# Substitutions in a minibinder against excisionase

The excisionase surface covered by this 80-residue minibinder combined a helical face, bearing both charged and hydrophobic side chains, with an exposed strand edge and its adjoining loop.

Target sequence: MTLLTAQEIMQKYHYKKSTFYERRKECLLSDYQDAVILDGKTLINERRWEEFIQYRSEKKKRKLMGID

Starting binder: GLSWTAHQMEEEPNILRVTLTIDGRRYSAYGRDGKLMIQEIDENGNTSPVRELSKDDIKRALGPDMELARFLIDIIDIAQ

A model of the two together, with the target as the first chain:
């Protein structure tokens, strides 16, 4: 299990700070909330975060195509 | 910064109620009407009266610990 800090996630995915925190908020509202660990700071389970990103991409595709 | 943890309590869909431990003291919190509703929980499970905090109250109180402040503000935003 690989835990990354907020800064490490921002570096890996080239997120601006505002983008990361908006995505963290979105993740906390999803079935992938366990990707986010709040323990004095934000830690991210890398594998679950990747799954959240895939879910988000699929959700966006469905919205653009008018499915559900 | 502050020593803190947070755990989401999954009692209802689309409601982010959290249990917070801040410097060894336990709290229950959720968002309502643009404010944070928070109460302390003692070792016997007894709760203090609920306090209402605005986003500005949170920023003033927790300025040194922006991660906790951001998270508490997220709780408010999620409830809207």
């Amino acid at each position: 299990m690989t835990l990354l800090t907020a800064q490490e996630i921002m570096q890996k995915y080239h997120y601006k700070k505002s983008t990361f925190y908006e995505r963290r908020k979105e993740c906390l509202l999803s079935d992938y909330q366990d990707a986010v660990i709040l323990d004095g700071k934000t830690l991210i389970n890398e594998r679950r975060w990747e799954e959240f990103i895939q879910y988000r991409s699929e959700k966006k595709k469905r919205k653009l195509m008018g499915i559900d | 910064g502050l020593s803190w943890t947070a755990h989401q309590m999954e009692e209802e869909p689309n409601i982010l109620r959290v249990t917070l431990t801040i410097d060894g003291r336990r709290y229950s919190a959720y968002g309502r009407d643009g404010k944070l509703m928070i109460q302390e929980i003692d070792e016997n499970g007894n709760t203090s009266p609920v306090r209402e905090l605005s986003k500005d109250d949170i920023k003033r109180a927790l300025g040194p610990d922006m991660e906790l402040a951001r998270f508490l503000i997220d709780i408010i935003d999620i409830a809207q």

The binder's first strand paired with the target backbone at Leu38 and Gly40, while its second helix lay across target residues Tyr21 to Leu29. All structures and outcomes described here were computed, not measured. Each mutant was made from the best design so far, the incumbent, and compared with it.

## Phe71Gln

Here is what Phe71Gln did to this binder: it sharply lowered predicted affinity. Phe71, on the second helix, had rested against target Leu28 and Leu38. The mutant could not be placed reliably, and a polar amide was presumably a poor partner for those leucines.

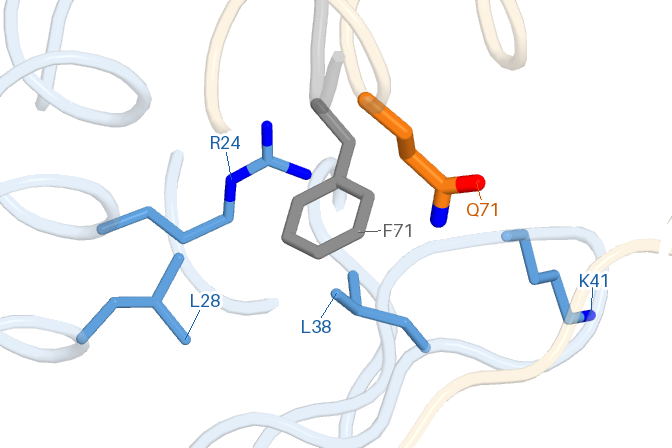
Phe71Gln overlaid on the incumbent's pose, with the old side chain gray, the new one orange and target residues, including Leu28 and Leu38, blue. In every panel, a dashed line is a polar contact in that particular model; the description keeps to bonds found in a majority of the models.

## Trp4Ala

My read on Trp4Ala was a loss in predicted affinity. On the first strand, Trp4 had lain against target Leu38 and Gly40, sharing a backbone hydrogen bond with the latter. No dependable pose emerged, but alanine retains the backbone groups, which pointed to the missing ring.

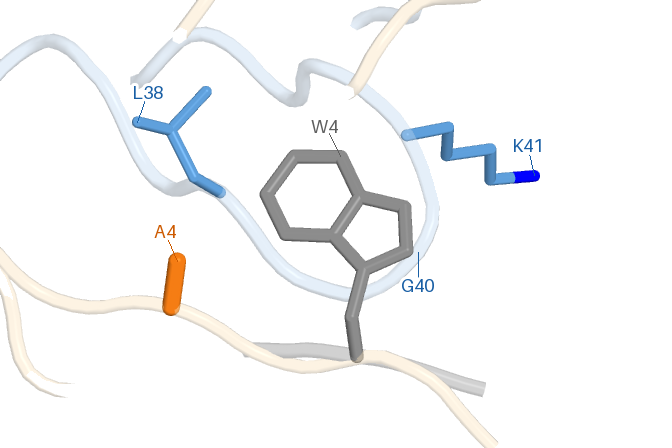
Trp4Ala overlaid on the incumbent's pose, near target Leu38, Gly40 and Lys41.

## Trp4Tyr

Engineered into the incumbent, Trp4Tyr greatly loosened modelled binding. Its placement was uncertain, but aromatic character alone appeared insufficient: the patch at target Leu38 and Gly40 may suit the shape of tryptophan's fused rings.

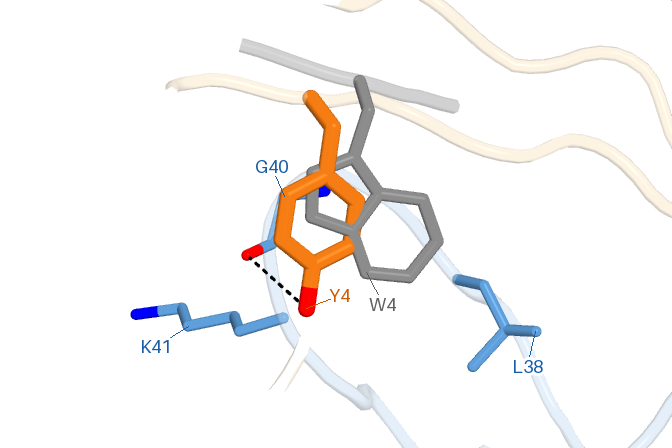
Trp4Tyr beside target Leu38, Gly40 and Lys41.

## Glu67Arg

Glu67Arg cut predicted affinity steeply. From the second helix, Glu67 had hydrogen-bonded to target Tyr21 and Thr42, leaned on that tyrosine and formed a salt bridge with Arg24. The mutant had no trustworthy pose, plausibly because arginine replaced hydrogen-bond acceptors with donors and brought like charges together.

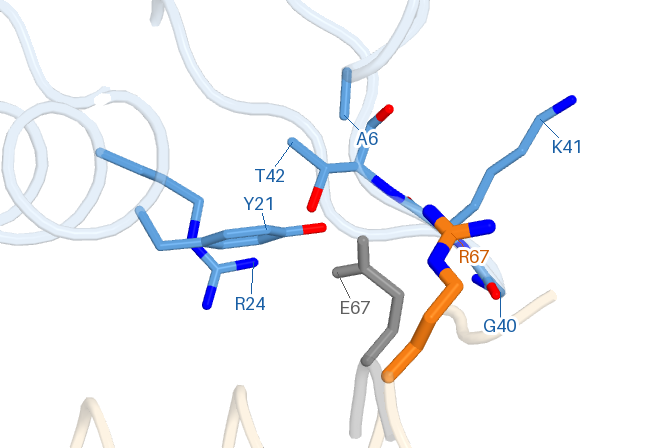
Glu67Arg overlaid on the incumbent's pose, near target Tyr21, Arg24 and Thr42.

## Glu67Leu

I read Glu67Leu as a large loss in predicted affinity. Its binding geometry was unresolved. Leucine might still lean on target Tyr21, but its hydrocarbon side chain could replace none of glutamate's polar bonds.

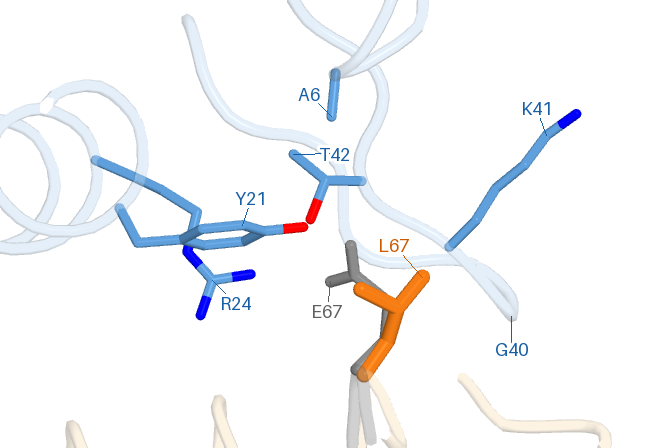
Glu67Leu superposed on the incumbent's pose, with target Tyr21, Arg24 and Thr42.

## Glu67Thr

Built into the incumbent, Glu67Thr severely weakened modelled binding and left no reliable pose. Threonine is polar, but its short, neutral side chain probably could not bridge target Tyr21 and Thr42 as a carboxylate did.

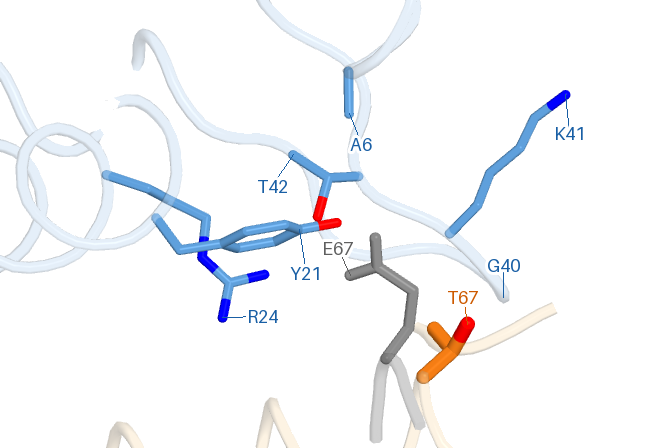
Glu67Thr laid onto the incumbent's pose, near target Tyr21, Arg24 and Thr42.

## Gln8Pro

Gln8Pro lowered predicted affinity by a wide margin. Gln8, on the first strand, had touched and hydrogen-bonded to target Gln33. Proline removed that amide and, with its constrained backbone and missing NH, may also have distorted the strand. Without a credible pose, these explanations could not be separated.

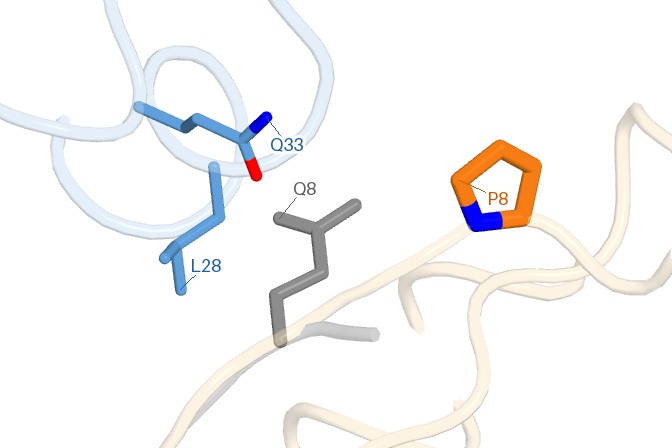
Gln8Pro overlaid on the incumbent's pose, near target Leu28 and Gln33.

## Ile78Leu

My reading of Ile78Leu was a drop in expected affinity. Ile78, on the second helix, had fitted against target Lys25 and Leu29, whereas the mutant's position was uncertain. Leucine has the same size but branches differently, suggesting that shape mattered here.

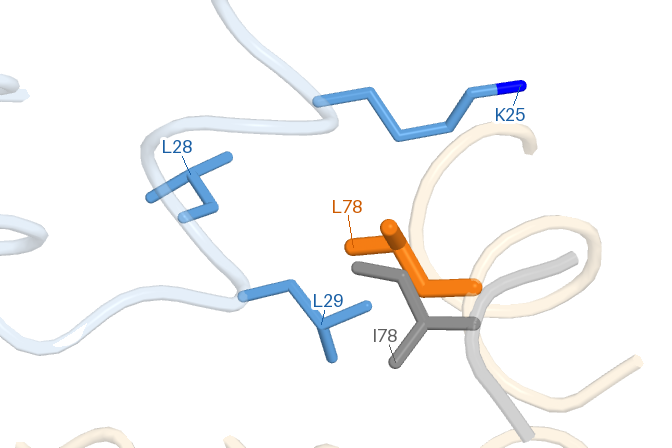
Ile78Leu beside target Lys25, Leu28 and Leu29.

## Thr5Leu

Introduced into the incumbent, Thr5Leu loosened predicted binding. Thr5, on the first strand, had sat against target Asp39. The mutant gave no firm pose, but a small, strand-favoring hydroxyl residue probably suited that acidic neighbor better than leucine did.

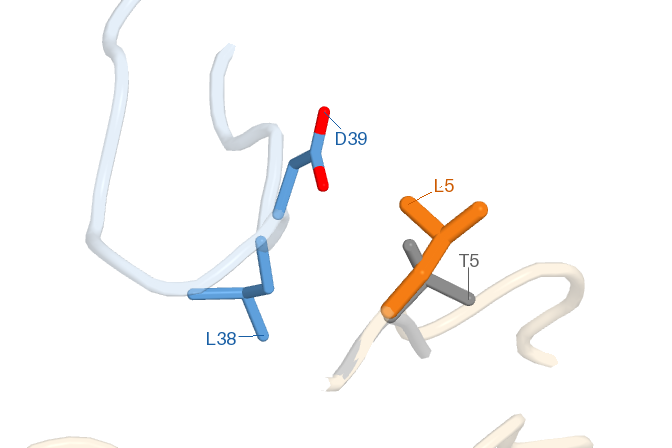
Thr5Leu beside target Leu38 and Asp39.

## Ala6Val

Here is what Ala6Val did: it raised predicted affinity, and the mutant became the incumbent. Like alanine, valine on the first strand contacted target Leu38 and shared a backbone hydrogen bond with it. The gains appeared nearby: binder Trp4 reached target Lys41, binder Thr5 hydrogen-bonded to target Asp39, and binder Met9 met target Leu28. Valine's preference for strands may have seated the whole edge better.

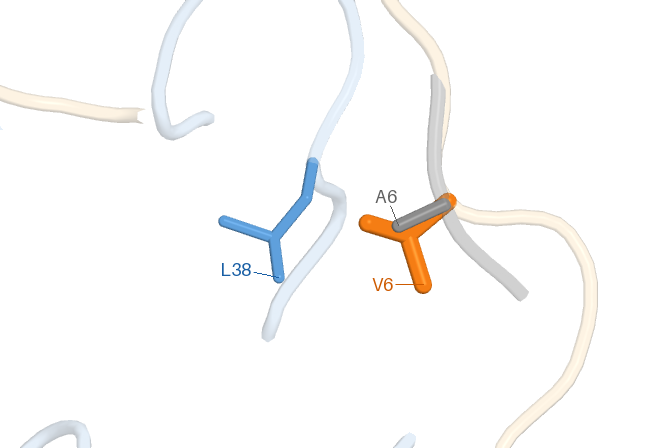
Ala6Val beside target Leu38.

## Glu11Arg

My read on Glu11Arg was a gain in predicted affinity, and it was carried forward with Val6. Glu11, on the first strand, had simply rested on target Leu29. Arginine kept that contact, touched target Ser30 and hydrogen-bonded to its backbone, and formed a salt bridge with target Asp31. Binder Met9 also reached target Gln33. A positive charge likely suited this acidic loop.

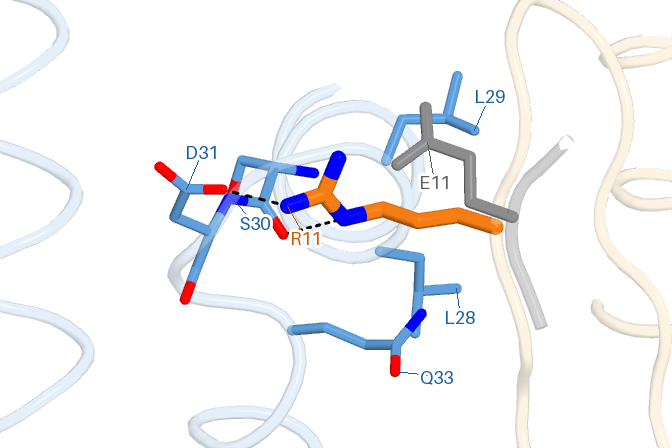
Glu11Arg beside target Leu29, Ser30 and Asp31.

## Glu67Trp

Engineered into the incumbent, Glu67Trp greatly weakened computed binding, with no convincing placement. A bulky indole probably fitted poorly among target Tyr21, Arg24 and Thr42, and could not accept hydrogen bonds as glutamate had.

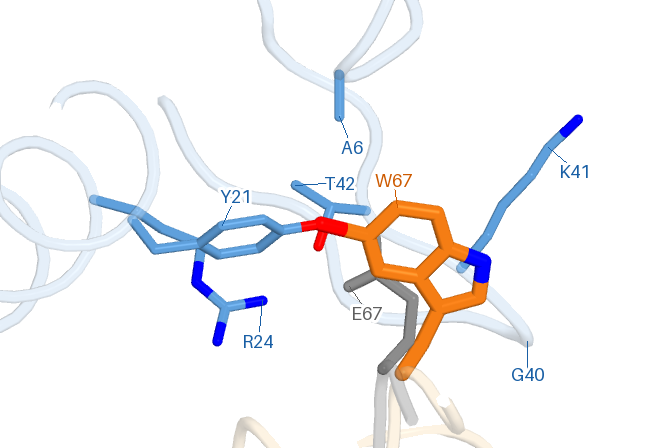
Glu67Trp beside target Tyr21, Arg24 and Thr42.

## Glu67Asp

Glu67Asp left predicted affinity about unchanged, so glutamate stayed. The shorter acid lost the salt bridge to target Arg24 and the packing against Tyr21, but kept hydrogen bonds to Tyr21 and Thr42 and added one to the Thr42 backbone. The salt bridge thus seemed dispensable when a carboxylate made these bonds.

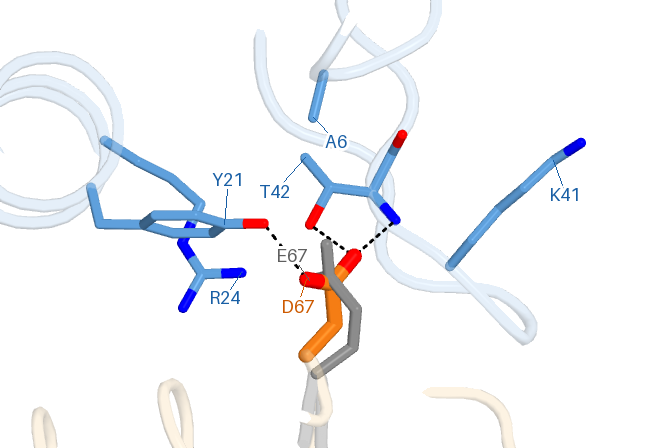
Glu67Asp with target Tyr21, Arg24 and Thr42.

## Pro13Lys

I read Pro13Lys as a gain in expected affinity, and it joined the incumbent. Pro13, in a binder loop, had made no consistent target contact, and lysine only grazed target Leu29. Meanwhile, binder Met9 lost target Gln33, and binder Arg11 lost its hydrogen bond and packing with target Ser30. The contacts did not explain the improvement.

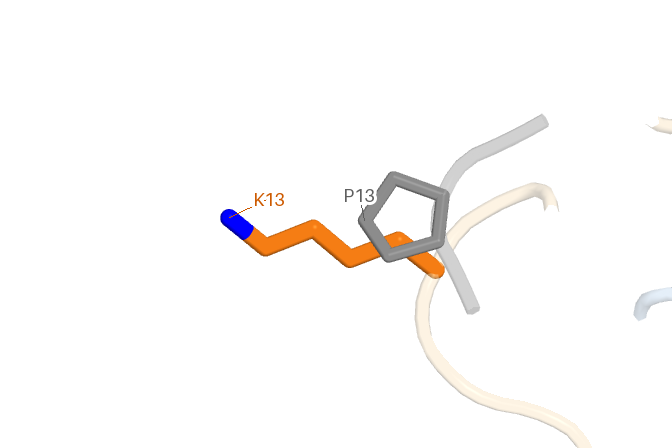
Pro13Lys, with no target residue close enough to be drawn.

## Glu67Thr in the updated incumbent

Placed in this background, Glu67Thr again loosened predicted binding, though by a smaller margin. Threonine settled against target Lys41 but lost glutamate's links to Tyr21, Arg24 and Thr42, supporting the case for a carboxylate.

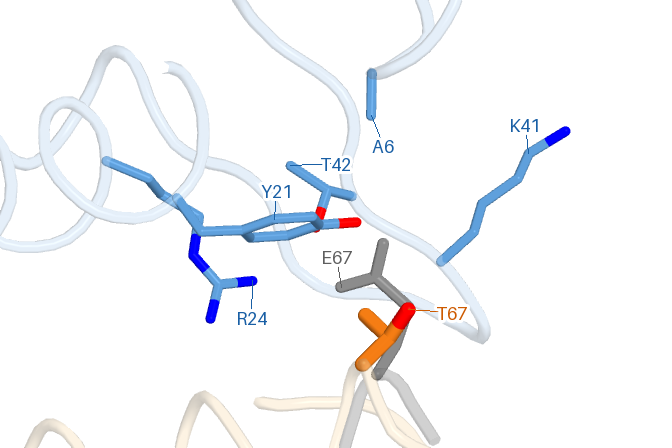
Glu67Thr beside target Tyr21, Arg24, Lys41 and Thr42.

## Phe71Met

Phe71Met lowered this binder's predicted affinity. Where phenylalanine had packed against target Leu28 and Leu38, methionine only brushed Arg24 and Leu38. A flexible hydrophobic chain apparently could not replace the broad ring.

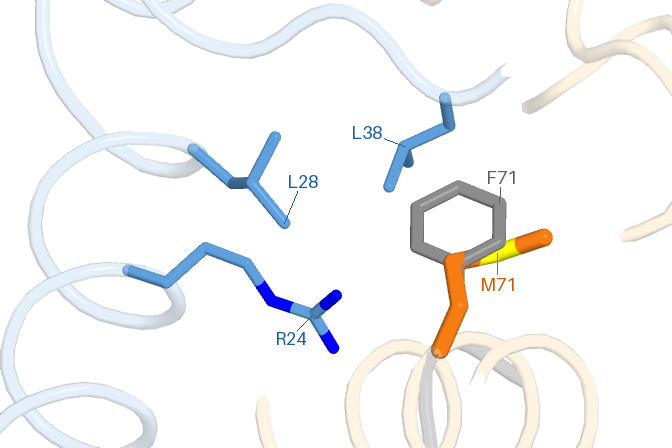
Phe71Met beside target Arg24, Leu28 and Leu38.

## Arg70Lys

My read on Arg70Lys was no real difference in predicted affinity, so arginine stayed. Both side chains reached from the second helix to target Tyr21. Lysine avoided arginine's close approach to the like-charged target Lys17, without evident benefit.

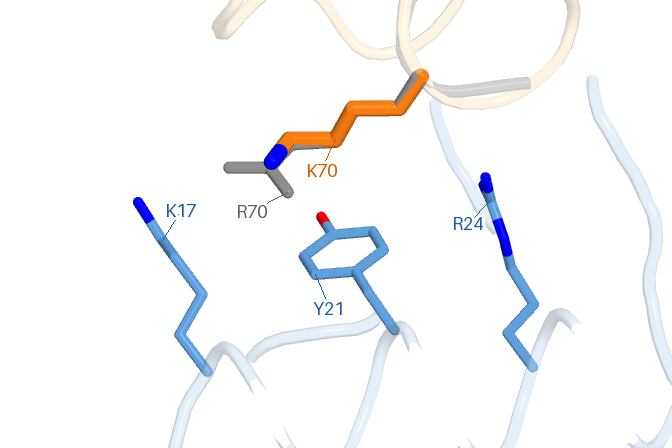
Arg70Lys beside target Lys17, Tyr21 and Arg24.

## The final design and what the target favored

The best design carried Ala6Val, Glu11Arg and Pro13Lys, and its predicted binding was far better than that of the start.

Final binder: GLSWTVHQMEREKNILRVTLTIDGRRYSAYGRDGKLMIQEIDENGNTSPVRELSKDDIKRALGPDMELARFLIDIIDIAQ

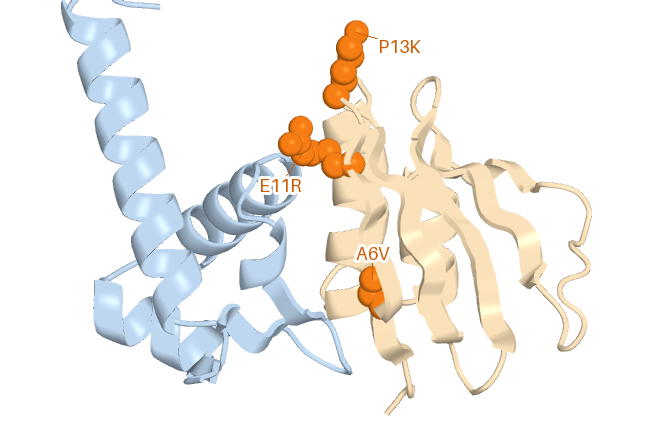
The final complex, with the target pale blue, the binder pale orange and the side chains from Ala6Val, Glu11Arg and Pro13Lys as orange spheres.

Along the binder's first strand, the predictions favored backbone pairing with target Leu38 and Gly40, supported by tryptophan at position 4, threonine at 5 and valine at 6. They also favored arginine at 11, opposite target Asp31, and, for unclear reasons, lysine at loop position 13.

On the second helix, they favored either acidic residue at 67 to bond with target Tyr21 and Thr42, phenylalanine at 71 against the target leucines, and isoleucine at 78. Position 70 accepted arginine or lysine. Binder Asp74 and Asp77 formed salt bridges with target Arg24 and Lys25, respectively, but were never varied.

The predictions argued against proline at binder position 8, leucine at 5 and loss of the carboxylate at 67. Even conservative replacements at packing positions 4, 71 and 78 cost predicted affinity, suggesting that this surface wanted particular shapes as well as hydrophobicity.